Client: The target is a bulb-type lectin domain-containing protein from Fusarium: MGRLDNDNWLYPGDSLTSESGSNEFRMQDDGKIAIYWEGEFVWQNTEDQRDDIKGVHLQDDGNFVLYTHDDEAVWASDTSGQGDEVYLVVQDDGNVVLYKGEDDEAEAVWATSTNQI

The starting design is a 69-residue minibinder: QNDFFREFIGRILFAMYQFVQKILNAMLRFRSKKKKSGSSEEDKIFAAIYKFLQRILQILRKLLRKMRQ

Predicted complex (target, then binder):
Amino acid sequence: MGRLDNDNWLYPGDSLTSESGSNEFRMQDDGKIAIYWEGEFVWQNTEDQRDDIKGVHLQDDGNFVLYTHDDEAVWASDTSGQGDEVYLVVQDDGNVVLYKGEDDEAEAVWATSTNQI
Amino acid sequence: QNDFFREFIGRILFAMYQFVQKILNAMLRFRSKKKKSGSSEEDKIFAAIYKFLQRILQILRKLLRKMRQ
Repeated sequence: MGRLDNDNWLYPGDSLTSESGSNEFRMQDDGKIAIYWEGEFVWQNTEDQRDDIKGVHLQDDGNFVLYTHDDEAVWASDTSGQGDEVYLVVQDDGNVVLYKGEDDEAEAVWATSTNQI
Repeated sequence: QNDFFREFIGRILFAMYQFVQKILNAMLRFRSKKKKSGSSEEDKIFAAIYKFLQRILQILRKLLRKMRQ
């Protein structure tokens, strides 16, 4: 529910929700990716809107990349080379994290750092 | 009062936020590559710096939210 597995897309209008239902990661129709806590805006990747975005892809090289319909990359997590074991999790603490590996061996390789401290 | 001033400050704050976020994410990738060496002191230093920068991000997010009101 709050997990995007490797080699999958989120398209404009799609979202992932944390297990509790409180936190949401949205691929928005305005071309941004954004985080909401109980419907309140928390974080976005950019301030600039675009109307030409195809979606965001968690690639099999581990990179999380926002593409235009012309397949131009316009934003990335810069996690290429992390491999095909990378997945995205929307957490109940409000953080959104790219992990590599499972269970006790899971390591964060990128995060929005939107967790409460 | 001045909408231009708010937008100008907001763009500066967003740039600072992106910069700190890039540092945090570089630290995560660096730690992943160096897991071979299990120095407890290096781990404590890493954790302290990482936590401090997370606090800076939290402050910047709150300021950015106020700029959008």

Where does it sit?

Consultant: Across the target's strand residues W43, Q44 and E107 to A111, and neighbouring loops. On binder helix 1, R11 and F14 meet target E47, while Q21, N25 and L28 follow target A108 to T112. Helix 2 adds further contacts. None of these binders has been made or tested; structures and outcomes alike are computed.

Client: What do you predict for F to I at position 14 with K to L at position 35?

Consultant: Binder F14 rests against target T46 and E47, and K35 against target E107. Engagement is probably weaker. The isoleucine meets target F41 and Q44 instead, the leucine has no stable partner, and hydrogen bonds rearrange elsewhere, suggesting that helix 1 shifts.

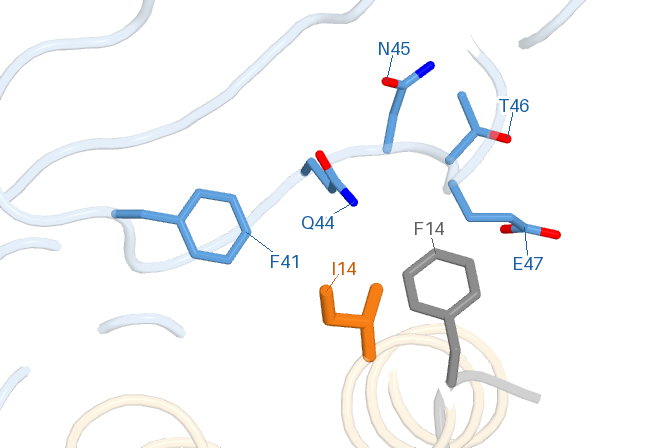
F to I at position 14, with the old side chain gray, the new one orange, and target residues including F41, Q44 and E47 blue. Here and below, any dashes link polar atoms that lie close in one sampled model; the text follows the consensus of the predictions, so the two can differ.

Client: Do F to H at position 14, Q to L at position 21 and R to Y at position 61 cost us binding?

Consultant: Besides F14's packing, these replace Q21's hydrogen bond to the target's T112 backbone and R61's contacts with target V42, S113 and T114. Yes, predicted binding falls sharply. No reliable pose emerges, so contacts cannot explain the loss.

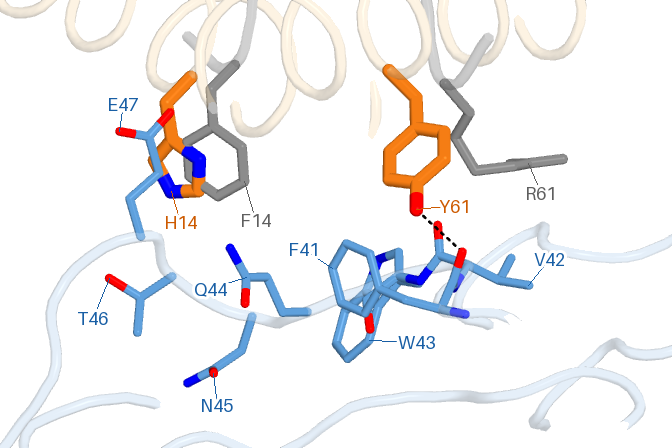
R to Y at position 61 and F to H at position 14, with target F41 to E47.

Client: With R to Y at position 61 and R to M at position 68, does the binder hold on differently?

Consultant: Binder R61 bonds to the target's S113 backbone, and R68 lies against target F41. Yes, it is predicted to lose some hold. Methionine keeps the F41 contact, but tyrosine retains only target V42, so the missing backbone bond may matter.

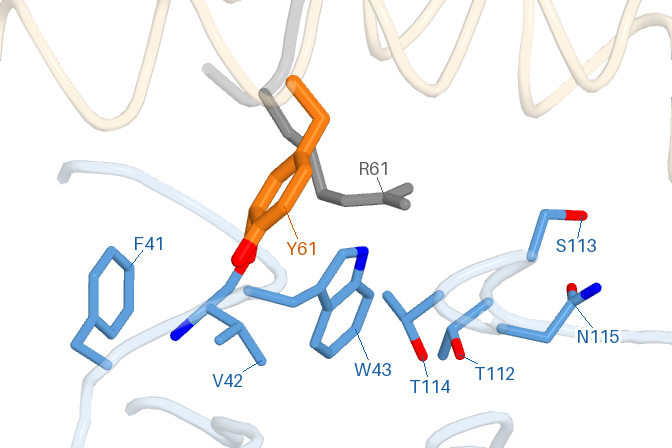
R to Y at position 61, with target V42, S113 and T114.

Client: Characterise the outcome of G to A at position 10 with R to Q at position 29.

Consultant: Binder G10 grazes target E47, and R29 brushes target D78, T79, Q82 and V109. Predicted binding improves, making this mutant the current lead. Q29 fits against target V109 and bonds to its backbone, although binder R68 leaves target F41. The alanine has no lasting contact but may stabilise the helix. Either substitution could be responsible.

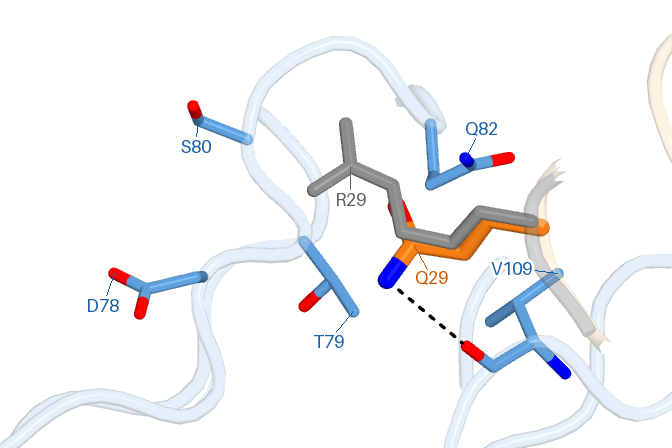
R to Q at position 29, with target D78, Q82 and V109.

Client: Does S to A at position 32 with G to M at position 38 improve affinity?

Consultant: Binder S32 hydrogen-bonds to target E107; G38, in the binder's loop, has no regular partner. Yes, predicted affinity improves, and both carry forward. A32 only skims target E107 to A108 and V109, and M38 stays unengaged, so contacts do not explain the gain. Alanine's preference for helices might contribute.

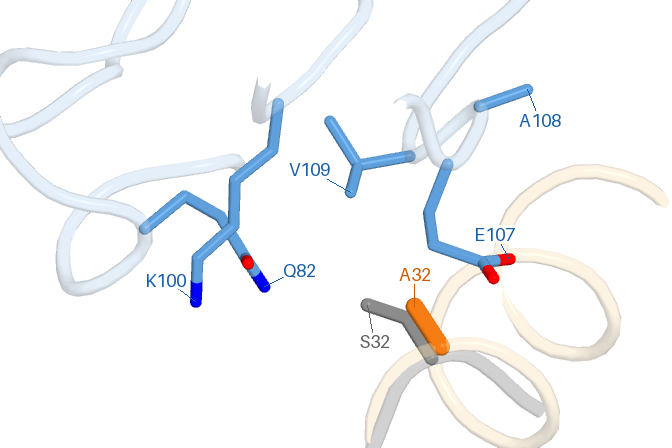
S to A at position 32, with target E107, A108 and V109.

Client: Estimate the effect of Q to V at position 21 with A to Q at position 32.

Consultant: In the current lead, Q21 hydrogen-bonds to target W43 and the A111 and T112 backbone, while A32 makes only glancing contact. Binding is likely much impaired. Q32 bonds to target Q82, but V21 scarcely reaches the target, and Q29 stops packing against target V109. Valine's side chain cannot hydrogen-bond, a plausible cause.

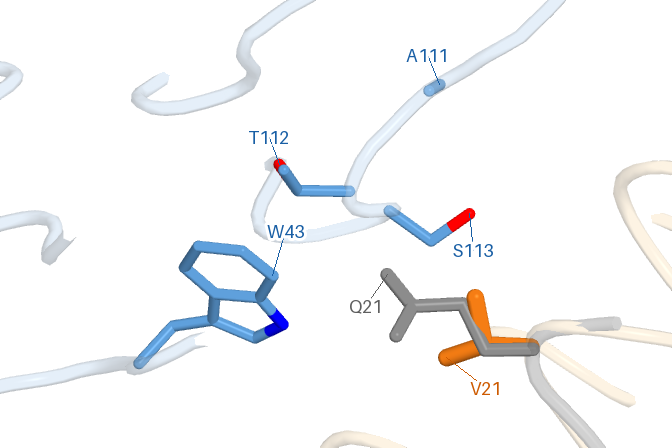
Q to V at position 21, with target W43, A111 and T112.

Client: Predict the consequence of F to K at position 14, Q to Y at position 29 and Q to S at position 54.

Consultant: F14 covers target T46 and E47, Q29 holds target V109, and Q54 bonds to target N115. Engagement is probably far weaker. Lysine forms a salt bridge with target E47, tyrosine moves to target T79, S80 and Q82, and serine loses touch. The new contacts apparently cannot replace the old ones.

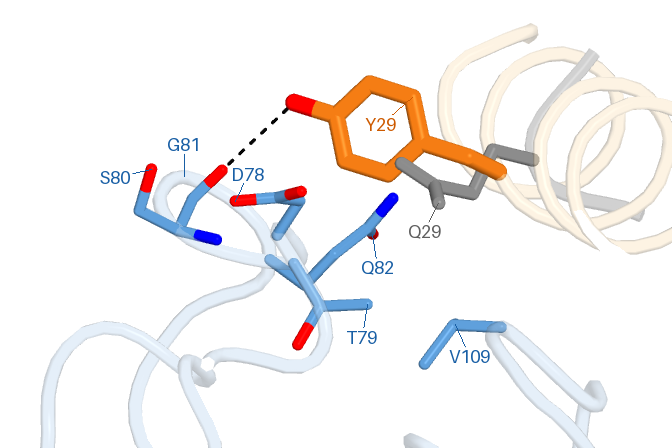
Q to Y at position 29, with target T79, S80, Q82 and V109.

Client: Does R to H at position 11 with F to K at position 14 cost anything?

Consultant: R11 now pairs with target D48, beside F14's patch. Yes, much predicted binding is lost. Histidine finds no steady partner, and binder Q18, Q29 and R68 lose polar contacts. Lysine again pairs with target E47, hinting that charge is a poor substitute for the ring's broad surface.

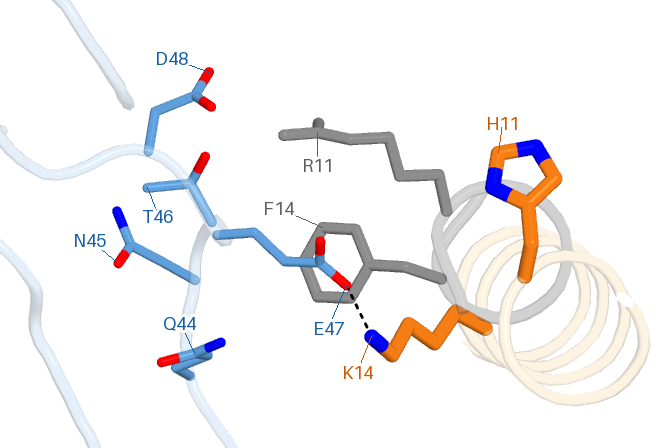
F to K at position 14 and R to H at position 11, with target T46, E47 and D48.

Client: If we swap in F to M at position 14, Q to R at position 21 and L to F at position 24, does the hold change?

Consultant: F14 sits on target T46 and E47, Q21 bonds to target W43, A111 and T112, and L24 grazes target S113. Yes, the modelled hold is far weaker. Methionine only brushes E47, and arginine keeps just the A111 bond, despite packing against its neighbours. Position 24's contact is unchanged, so the other substitutions seem likelier causes.

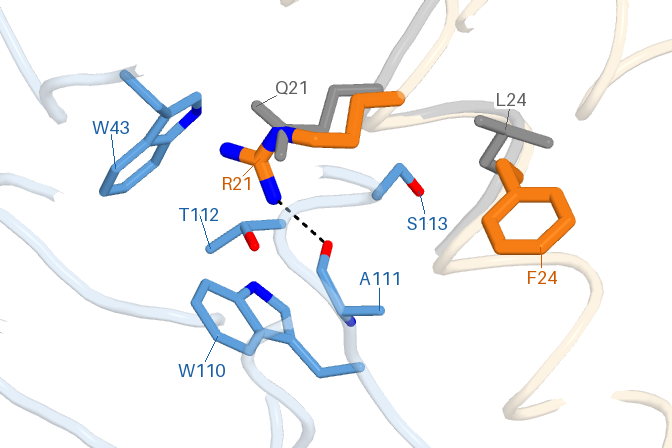
Q to R at position 21 and L to F at position 24, with target W43 and A111 to S113.

Client: Characterise Y to S at position 17, F to Y at position 30 and A to I at position 47.

Consultant: Only Y17 has a steady contact, against target W43. Predicted binding improves, and this becomes the current lead. None of the new residues engages the target consistently. Binder R61 gains a bond to the target's T112 backbone as Q21 loses one, Q54 releases target N115, and binder E7 approaches the like-charged target E47. These shifts offer no clear explanation.

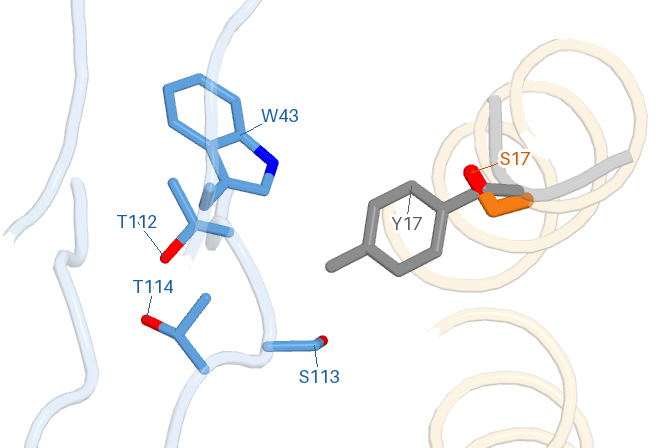
Y to S at position 17, with target W43, T112 and S113.

Client: Does F to Q at position 14 with K to R at position 35 improve affinity?

Consultant: F14 still covers target T46 and E47, and K35 forms a salt bridge with target E107. No, predicted affinity drops. Arginine preserves that bridge, while glutamine bonds to E47 but leaves T46, which points tentatively to the missing ring.

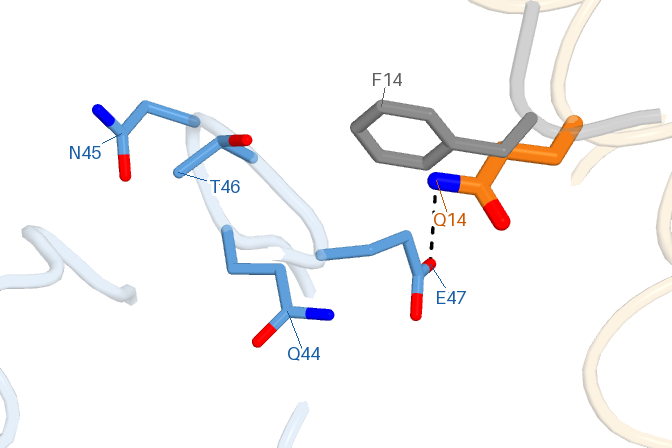
F to Q at position 14, with target T46 and E47.

Client: Estimate the effect of A to K at position 15, M to Q at position 16 and Q to H at position 58.

Consultant: Of these, only Q58 steadily touches the target, at I117. Binding is likely maintained, and the current lead stays. Histidine bonds to the target's S113 backbone, while binder K22 loses its salt bridge with target D78. The changes may cancel, or both be minor.

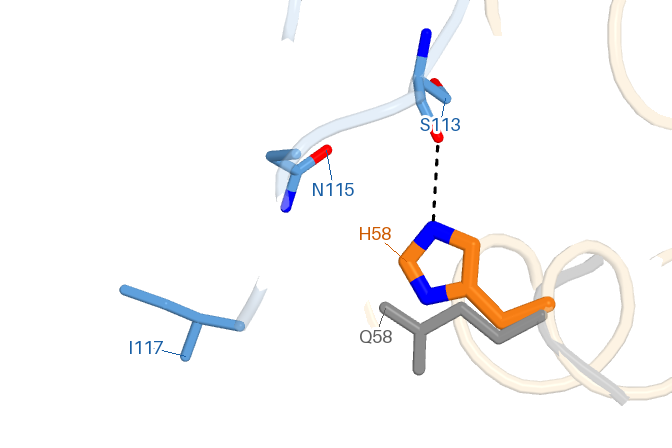
Q to H at position 58, with target S113, N115 and I117.

Client: What do you predict for Q to R at position 21 with Q to Y at position 29?

Consultant: Q21 bonds to target W43 and A111, and Q29 to target V109. Engagement is probably much weaker. Arginine makes only faint contact, and tyrosine again turns to the target's T79 to Q82 loop. Both may be too bulky for places where glutamine reaches the backbone.

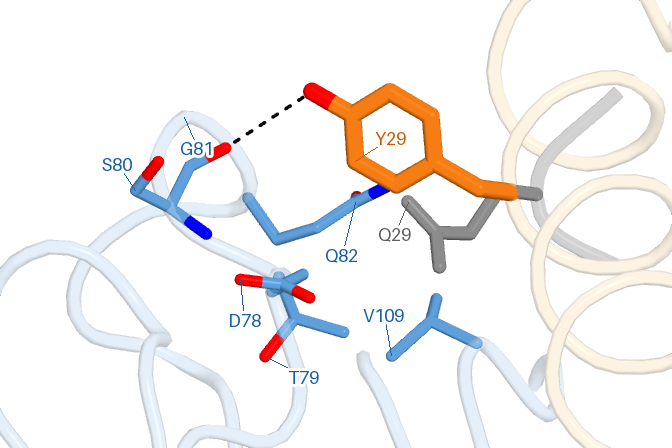
Q to Y at position 29, with target T79, S80, Q82 and V109.

Client: Do L to M at position 24, A to R at position 26 and Q to N at position 58 cost us binding?

Consultant: L24 skims target S113, A26 has no regular partner, and Q58 lies against target I117. No, predicted binding holds, though the current lead is kept. The I117 contact and binder K22's salt bridge disappear, while binder Q54 gains a bond to the S113 backbone. Those lost contacts seem replaceable.

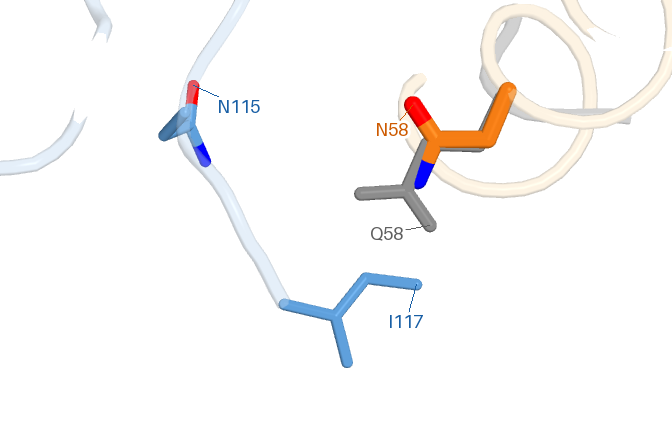
Q to N at position 58, with target N115 and I117.

Client: With Q to S at position 18, Q to S at position 21 and N to W at position 25, does it hold differently?

Consultant: All three amides bond to target backbone, Q18 at N45 and the others at A111; N25 also rests on target W110. Yes, the predicted hold weakens greatly. There is no dependable pose to interpret, though serine may be too short and tryptophan too large.

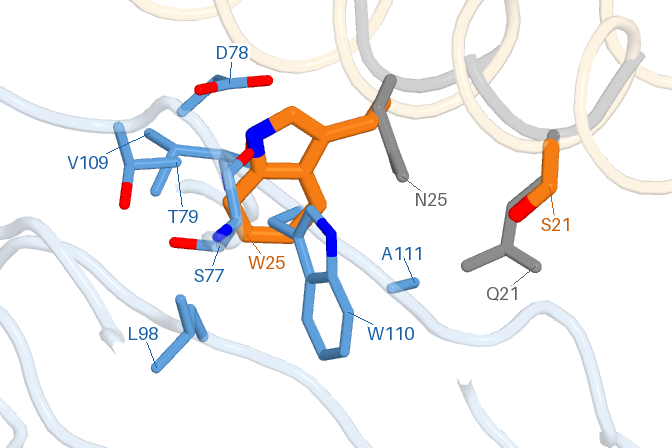
Q to S at position 21 and N to W at position 25, laid onto the current lead's pose, with target V109, W110 and A111.

Client: Characterise E to A at position 7, L to M at position 24 and Q to H at position 58.

Consultant: E7 sits near target E47, L24 brushes target S113, and Q58 meets target I117. Predicted binding is essentially unchanged, so the current lead stays. The latter two contacts persist, and binder Q29 adds a bond to target Q82. Alanine removes the like-charge pairing, which apparently costs little.

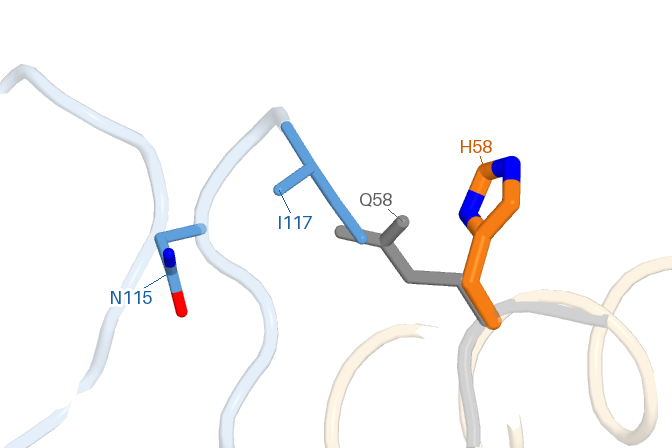
Q to H at position 58, with target N115 and I117.

Client: Which design is best overall?

Consultant: The tenth mutant, predicted to bind far better than the start. It carries the new residues A10, S17, Q29, Y30, A32, M38 and I47: QNDFFREFIARILFAMSQFVQKILNAMLQYRAKKKKSMSSEEDKIFIAIYKFLQRILQILRKLLRKMRQ

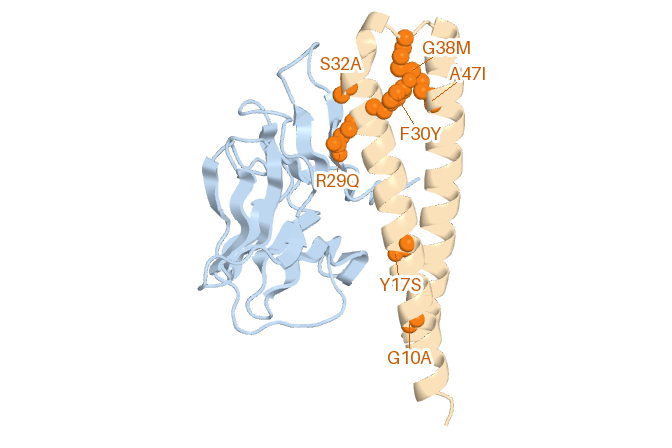
The final complex, with the target pale blue, the binder pale orange and side chains differing from the start as orange spheres.

Client: What does this target want from a binder?

Consultant: The predictions favor a helix presenting amides to the target's backbone: binder Q18 to N45, Q21 and N25 to A111, and Q29 to V109. They favor phenylalanine at position 14 against target T46 and E47, and arginine at 61 reaching the target's T112 and S113 backbone. The best design also keeps L28 against target A108 to W110, with basic residues facing the surrounding acids.

Binder positions 7, 24 and 58 appear tolerant, and small residues suffice at 17 and 32. Avoid replacing binder F14 or Q21, or putting tyrosine at 29 or 61: every such mutant is predicted to bind more weakly. Because the substitutions come in groups, each individual preference remains an inference.